Biochemist: The target is a bacterial HPF/RaiA family ribosome-associated protein: MQLQINTDSSLKVHDSESEQLRRIIDGALGRFEDRITRVELYLSDENALRGGQDDKRCLLEARLEGHDPIAASHLGATVILAVEGAADKMARAIESDIGRRRDLERKPRESR

The starting design is a 90-residue minibinder: MKFKSQSEVGDYIFEQMEKYGLLSEEYKNESDRKKLGRIIREIVESALSKLLEIDEAVRKYVEEEKDEEKLSQVLMLARFRFDRYVKELQ

Computed backbone of the complex, before any changes:
Amino acid sequence: MQLQINTDSSLKVHDSESEQLRRIIDGALGRFEDRITRVELYLSDENALRGGQDDKRCLLEARLEGHDPIAASHLGATVILAVEGAADKMARAIESDIGRRRDLERKPRESR
Amino acid sequence: MKFKSQSEVGDYIFEQMEKYGLLSEEYKNESDRKKLGRIIREIVESALSKLLEIDEAVRKYVEEEKDEEKLSQVLMLARFRFDRYVKELQ
């Protein structure tokens, strides 16, 4: 599964932190690797945009084979928390998409 | 106009900002990374305000989308698209 980590000019992510983020994404999304062609991870420090304690935003964009990209995001107090939250939301979004596709492909066979 | 994903909306917004000349060039002389980030964000926010006045598809999307998180995602995608564009020019 290809993962690209993008930061804007507001935030810097070091190499050791990047490796940790890859493990988080693999842990949350690895079971979908046959469906995902690429994941883009975007990180920004939102502090200048709003006051408060949850100032890191992670946005995930997953490109699925034969599907439009799916996006999920989370605002967290740290980079790790933002990424974990976005990854969990993405996993749920992909599971929901799989269930919807299965229902559309299923013929009525149990209650005729 | 109907969009298929958040990514499509973000791309469309950036493309319209570029088409209408709404992306000021204040970024070109800034070498400080943190200041550049603020400048890029301000440019995109200002451009969106203007775009809402002149582009019906963008205005309709923003008026109809009530989930503030989805709107934030779209704006973030447009901002990162511009950030990439700026870096590729330099």

Where do they meet?

Structural biologist: Mainly on target strands bearing Tyr42, Arg57, Leu59, Glu61 and Ser73, flanked by the Asp8–Ser10 loop and a helix carrying Lys89. The binder lays its fourth helix across these strands, with its first two helices alongside. Every structure and outcome here is computed, not measured.

Biochemist: After Ser72→Trp/Phe80→Met, does binding go down?

Structural biologist: Yes, predicted binding goes down. On the binder's fourth helix, Trp72 gains contact with the target's Arg57, but Met80 keeps only Tyr42, where phenylalanine also covered Asn6, Thr7, Asp8 and Ser44. Losing that broad ring is the likelier cause, though neither mutation is isolated.

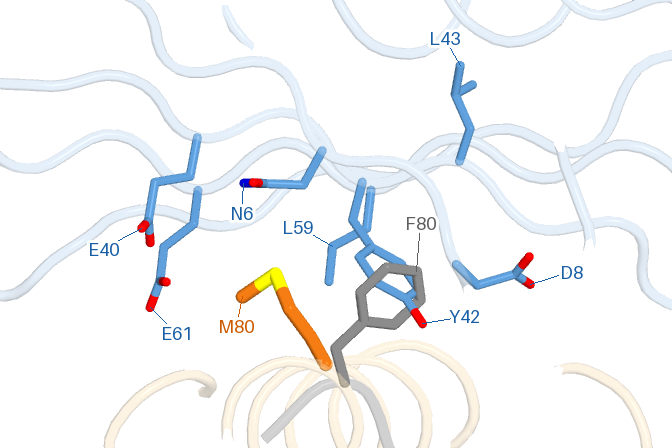
Phe80→Met near the target's Asn6, Asp8 and Tyr42, with the old side chain gray, the new one orange and target residues blue. Only one of the repeated predictions is pictured each time, with dashes for its possible hydrogen bonds; some don't hold up in repeat predictions, and the text doesn't count them.

Biochemist: True or false: Gly37→Pro/Arg84→Ile binds less tightly than the running best, still the starting design.

Structural biologist: True, it is predicted to fare far worse, with no reliable placement on the target. The binder's Gly37 only grazed the target's Ser9, and Arg84 had no steady partner. Proline may disrupt the second helix, but that is an inference.

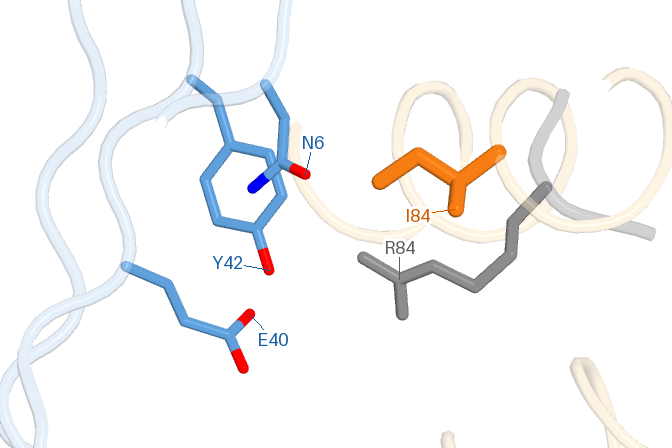
Arg84→Ile near the target's Asn6, Glu40 and Tyr42.

Biochemist: Before I order Ser5→Asn/Leu77→Arg, does it hurt binding?

Structural biologist: Yes, predicted binding suffers badly, and no trustworthy complex emerges. Ser5, in a binder loop, hardly reached the target's Pro69, whereas Leu77 rested on its Tyr42 and Leu59. Burying a charge against that hydrophobic pair is the more plausible problem.

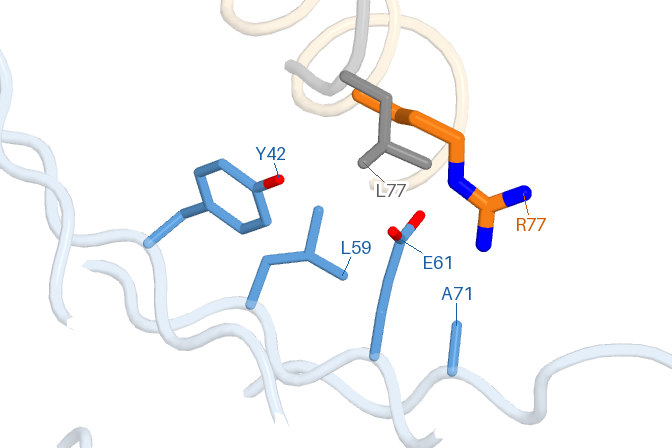
Leu77→Arg near the target's Tyr42, Leu59 and Glu61.

Biochemist: Is binding diminished in the Glu69→Lys variant?

Structural biologist: Yes, greatly, in the prediction. On the binder's fourth helix, Glu69 formed a salt bridge with the target's Lys89 and a hydrogen bond with its Ser73. Lysine loses both and puts two positive charges together, which new salt bridges elsewhere apparently cannot offset.

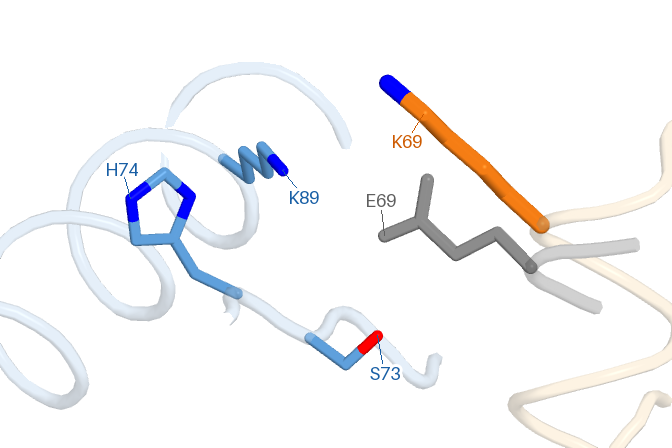
Glu69→Lys near the target's Ser73 and Lys89.

Biochemist: With Ser5→Trp/Asp83→Ser, does binding drop?

Structural biologist: Yes, it is predicted to drop steeply. Trp5 settles against the target's Pro69, but the binder's neighboring Lys4 loses Asp68. On the fourth helix, Ser83 only brushes the target's Asp8, which aspartate lay against. Either mutation could be responsible.

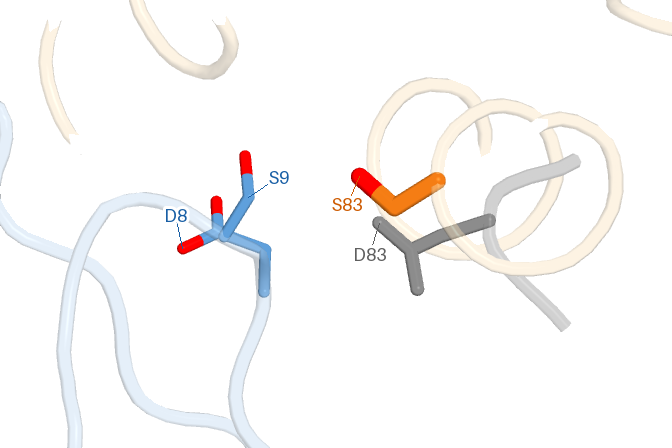
Asp83→Ser near the target's Asp8 and Ser9.

Biochemist: True or false: Gln6→Trp/Lys34→Ser binds less tightly than the running best.

Structural biologist: True, much less tightly, as modelled. On the binder's first helix, Trp6 meets the target's Ala71 just as glutamine did, and on the second, Ser34 gives up a faint touch on Ser9. The binder's Arg79 also loses its salt bridge to Asp8. These modest shifts don't fully explain the fall.

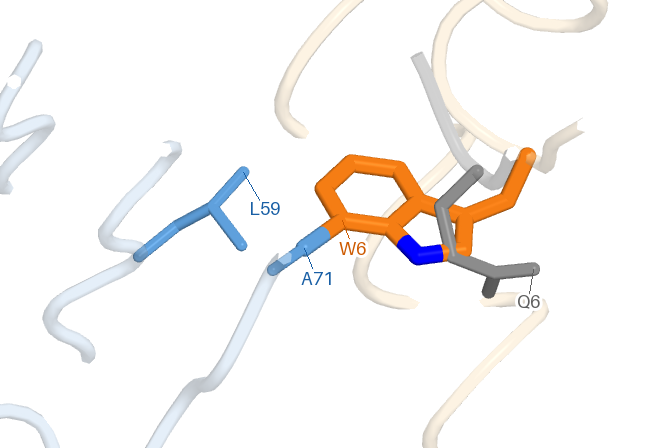
Gln6→Trp near the target's Leu59 and Ala71.

Biochemist: Before Met76→Lys goes on the order sheet, does it hurt?

Structural biologist: Yes, expected binding suffers heavily. Met76, midway along the binder's fourth helix, spread over the target's Tyr42, Leu43, Arg57 and Leu59. Lysine keeps only Arg57, a like charge, and the bridge to the target's Lys89 disappears. This patch seems to need a nonpolar side chain.

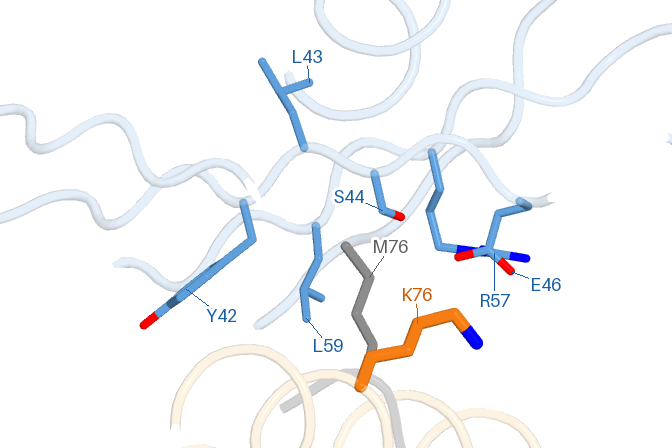
Met76→Lys near the target's Tyr42, Leu43, Arg57 and Leu59.

Biochemist: Is binding diminished with Leu77→Phe?

Structural biologist: No, predicted binding is enhanced, and this becomes the running best. Phenylalanine keeps leucine's contacts with the target's Tyr42 and Leu59 and extends to Glu61, so a larger, flat side chain probably covers these strands better. The binder's Lys34 also gains a salt bridge with the target's Asp45.

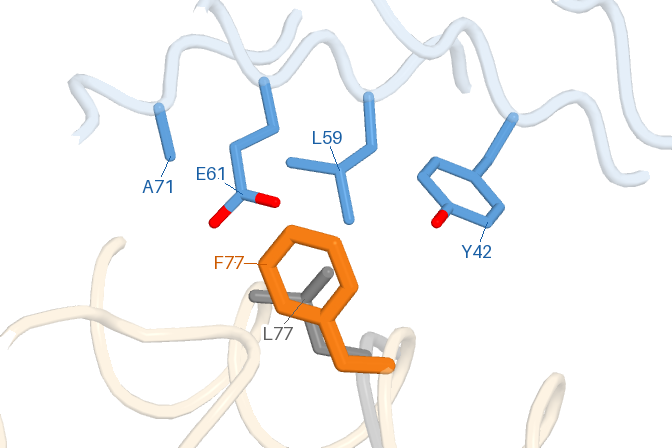
Leu77→Phe near the target's Tyr42, Leu59 and Glu61.

Biochemist: After Arg33→Tyr/Ser72→Thr/Phe80→Ile, does binding go down?

Structural biologist: Yes, far down, by prediction. On the binder's second helix, Tyr33 removes a like charge beside the target's Lys12 and adds contact with Ser9 and Ser10, while Thr72 still just skims Arg57. Ile80, however, retains only Tyr42, as methionine did. That repetition suggests the ring matters, without isolating it.

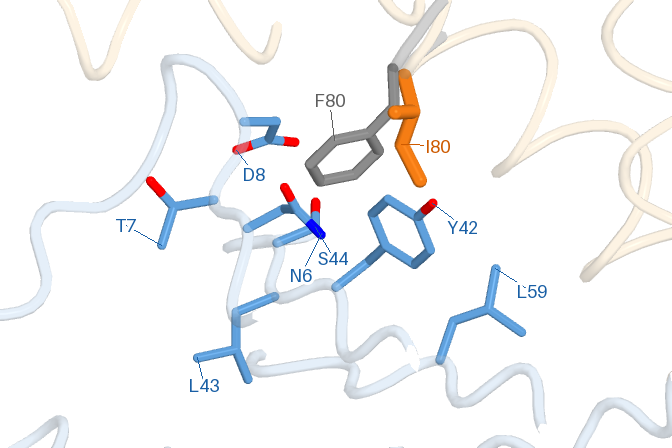
Phe80→Ile near the target's Asn6, Thr7, Asp8, Tyr42 and Ser44.

Biochemist: True or false: Tyr20→Lys/Gly37→Ala/Gln73→Asn binds less tightly than the running best.

Structural biologist: False, it is predicted to bind more tightly, and all three carry forward. Binder position 20 has no steady target contact either way. Ala37 gains a backbone hydrogen bond to the target's Ser9 and rests on Ser10, and alanine also suits a helix better than glycine. The shorter Asn73 keeps contact with the target's Leu59 and a hydrogen bond to its Ser73. The credit can't be divided.

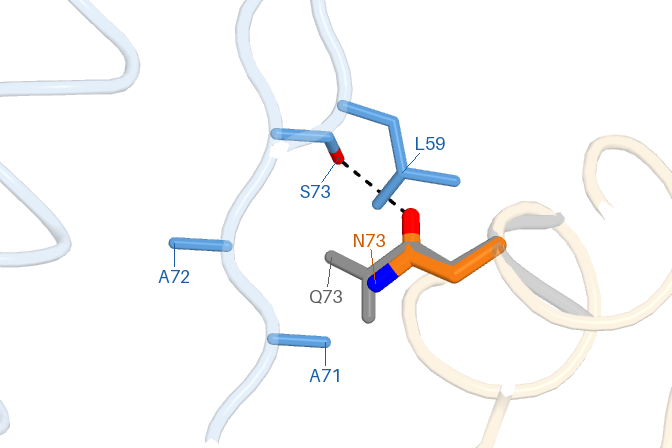
Gln73→Asn near the target's Leu59 and Ser73.

Biochemist: Before I order Leu89→Ala, does it hurt binding?

Structural biologist: No, it is essentially neutral in the prediction, so the running best keeps leucine. This position, near the binder's C-terminus, makes no steady target contact with either side chain.

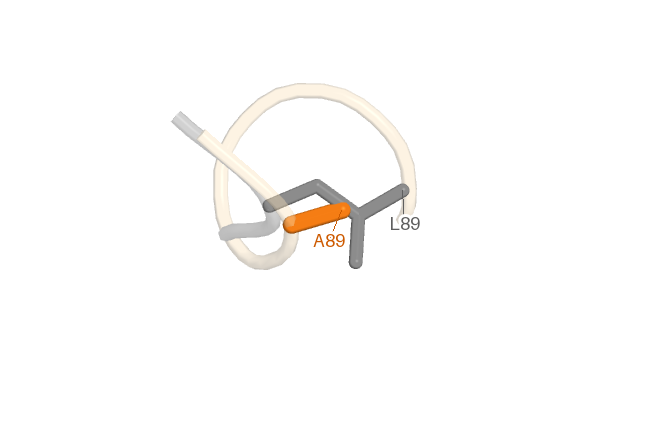
Leu89→Ala, with no target residue close enough to be drawn.

Biochemist: Is binding diminished in the Lys4→His/Arg33→Gly variant?

Structural biologist: No, computed binding is enhanced, making this the running best. His4, like lysine, only skims the target's Asp68 and Pro69. Gly33 gives up arginine's side-chain contacts but keeps the backbone hydrogen bond to Ser9, and the binder's Lys87 gains one to the target's Thr7 backbone. Removing the positive charge near the target's Lys12 may help, though His4 could contribute.

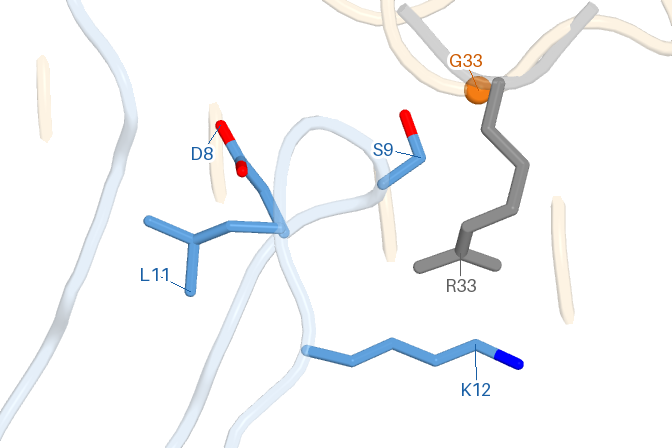
Arg33→Gly near the target's Ser9 and Lys12.

Biochemist: With Gly33→Arg/Phe77→Leu/Arg79→Glu, does binding fall?

Structural biologist: Yes, the predicted fall is large, and the binder's position becomes uncertain. Two mutations restore starting residues, undoing parts of earlier gains. The third replaces the binder's Arg79, which paired with the target's Glu46, with an acid that would presumably repel it. Their separate effects are unknown.

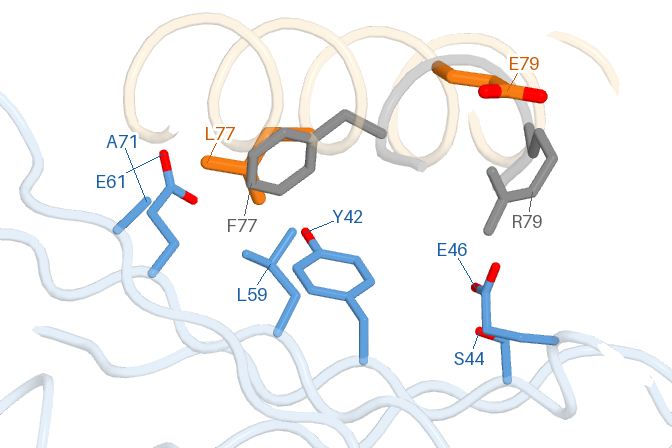
Phe77→Leu/Arg79→Glu near the target's Tyr42, Glu46, Leu59 and Glu61.

Biochemist: True or false: His4→Val/Glu69→Thr/Met76→Asp binds less tightly than the running best.

Structural biologist: True, it is predicted to do far worse, without a dependable binding mode. The binder's His4 was peripheral, but Thr69 cannot form the salt bridge to the target's Lys89, and Asp76 brings charge to the patch around Tyr42 and Leu59. Both echo earlier single-mutation losses.

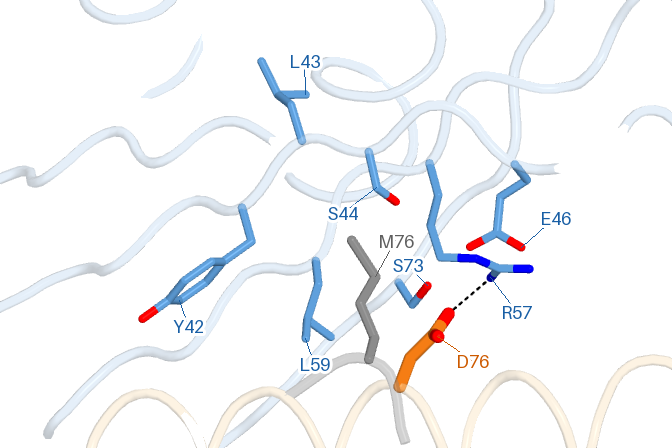
Met76→Asp near the target's Tyr42, Leu43, Arg57 and Leu59.

Biochemist: Before Gln6→Tyr/Arg38→Val goes on the order sheet, does it hurt?

Structural biologist: Yes, modelled binding suffers greatly. Tyr6 rests on the target's Ala71 and makes a backbone hydrogen bond to Glu61, while Val38, on the second helix, meets Leu49. All were faint contacts before. Meanwhile the binder's Gly33 and Ala37 lose their backbone hydrogen bonds to Ser9, so the binder may sit differently.

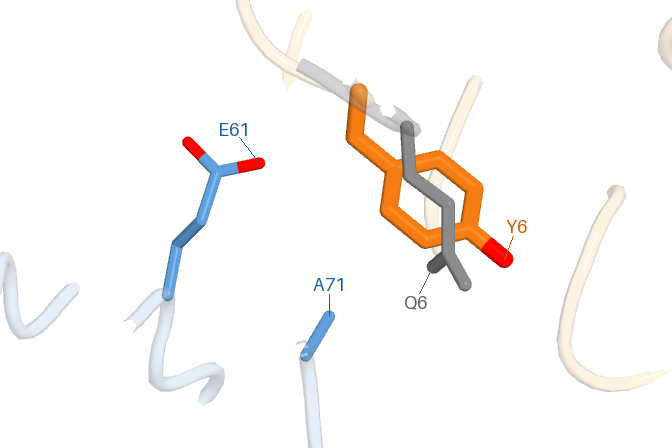
Gln6→Tyr near the target's Glu61 and Ala71.

Biochemist: Is binding diminished with Gln6→Ile/Lys34→Phe?

Structural biologist: Yes, predicted binding is sharply diminished. Ile6 is as distant from the target as glutamine was. Phe34 keeps lysine's contacts with the target's Ser10 and Ala48 but cannot form its salt bridge to Asp45, and the same bonds to Ser9 vanish. Neither mutation can be singled out.

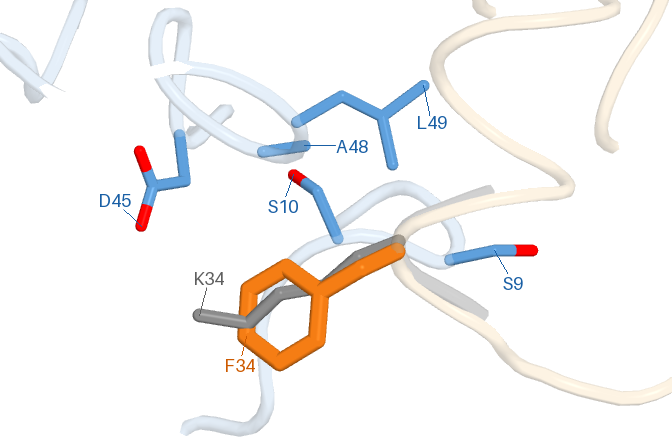
Lys34→Phe near the target's Ser10, Asp45 and Ala48.

Biochemist: After Gln6→Leu alone, does binding go down?

Structural biologist: Yes, a long way, according to the prediction. Leucine gains contact with the target's Leu59 and Ala71 and a backbone hydrogen bond to Glu61, yet those Ser9 bonds go again. Every hydrophobic replacement at binder position 6 belongs to a much poorer variant, so added contact here is no guarantee of improvement.

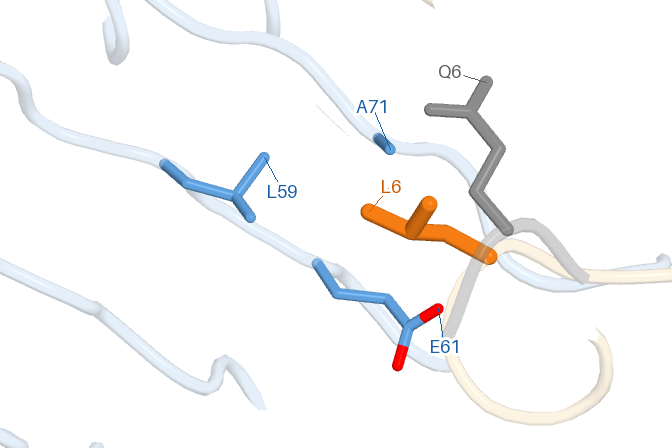
Gln6→Leu near the target's Leu59, Glu61 and Ala71.

Biochemist: True or false: Arg38→Lys/Arg41→Glu binds less tightly than the running best.

Structural biologist: False, predicted binding is roughly equal, and the running best stays. On the second helix, Lys38 remains marginal, while Glu41 gains contact with the target's Leu49 and a salt bridge to Arg50. The Ser9 bonds from Gly33 and Ala37 disappear here too. Either the new contacts compensate, or losing those bonds doesn't by itself explain the preceding falls.

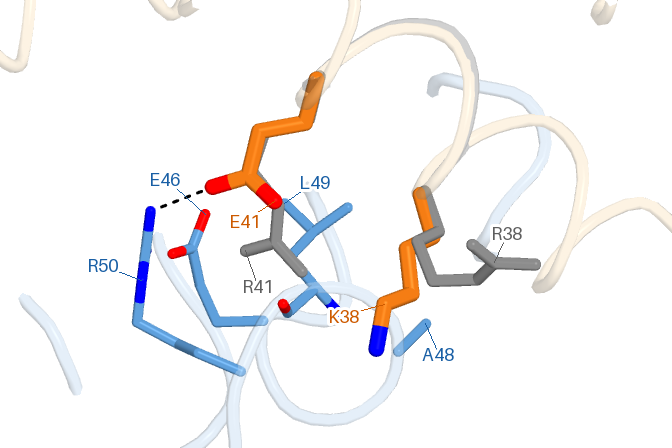
Arg38→Lys/Arg41→Glu near the target's Glu46, Leu49 and Arg50.

Biochemist: Before I order Ser7→Asp/Gly33→Gln/Met76→Phe, does it hurt binding?

Structural biologist: Yes, expected binding suffers. The binder's Ser7 hydrogen-bonded to the target's Glu61, and aspartate puts a like charge there, although it pairs with Arg63. Gln33 loses the backbone bond to Ser9. Phe76 covers much the same patch as methionine, trading Leu43 for Ser44, which the binder's Phe80 loses. The cause could be shared.

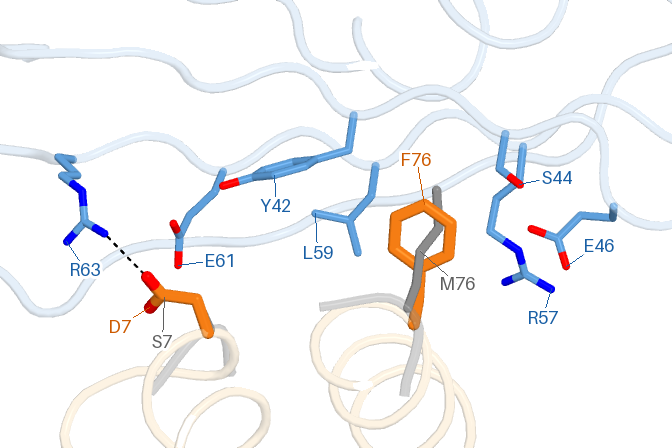
Ser7→Asp/Met76→Phe near the target's Tyr42, Leu59, Glu61 and Arg63.

Biochemist: Which design comes out best overall?

Structural biologist: The one carrying Lys4→His/Tyr20→Lys/Arg33→Gly/Gly37→Ala/Gln73→Asn/Leu77→Phe. It is predicted to bind far better than the start, with a confidently modelled interface.

Its sequence is: MKFHSQSEVGDYIFEQMEKKGLLSEEYKNESDGKKLARIIREIVESALSKLLEIDEAVRKYVEEEKDEEKLSNVLMFARFRFDRYVKELQ

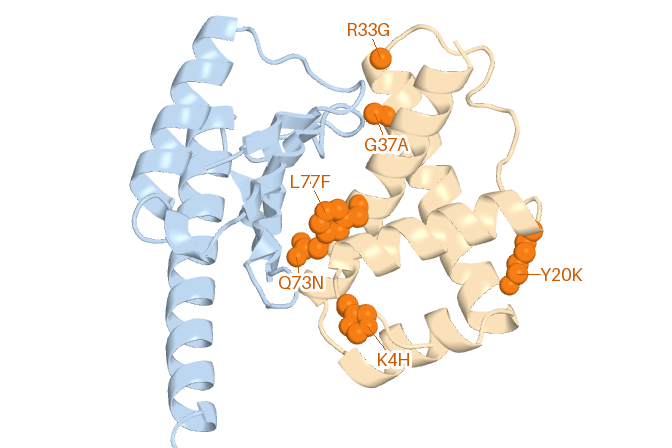
The whole final complex, with the target pale blue, the binder pale orange and the side chains that differ from the start as orange spheres.

Biochemist: What does this target want from a binder?

Structural biologist: The predictions favor a hydrophobic core on the fourth helix: methionine at 76 and phenylalanine at 77 over the target's Tyr42 and Leu59, with another phenylalanine at 80 reaching Asn6 through Asp8. Around it they favor complementary charges, with the binder's Glu69, Arg79 and Lys34 facing the target's Lys89, Glu46 and Asp45 respectively.

The best design also has small residues at 33 and 37, whose backbones meet the target's Ser9. Its Ser7, Asn73, Asp83 and Lys87 hydrogen-bond to the target's Glu61, Ser73, Ser9 and Thr7, in that order.

The clearest things to avoid, each seen in a single mutation, are lysine at binder position 69 or 76 and leucine at 6. Combined mutations also argue, less firmly, against other charges in the core, losing the ring at 80, other hydrophobic residues at 6, acids at 7 or 79, and proline at 37.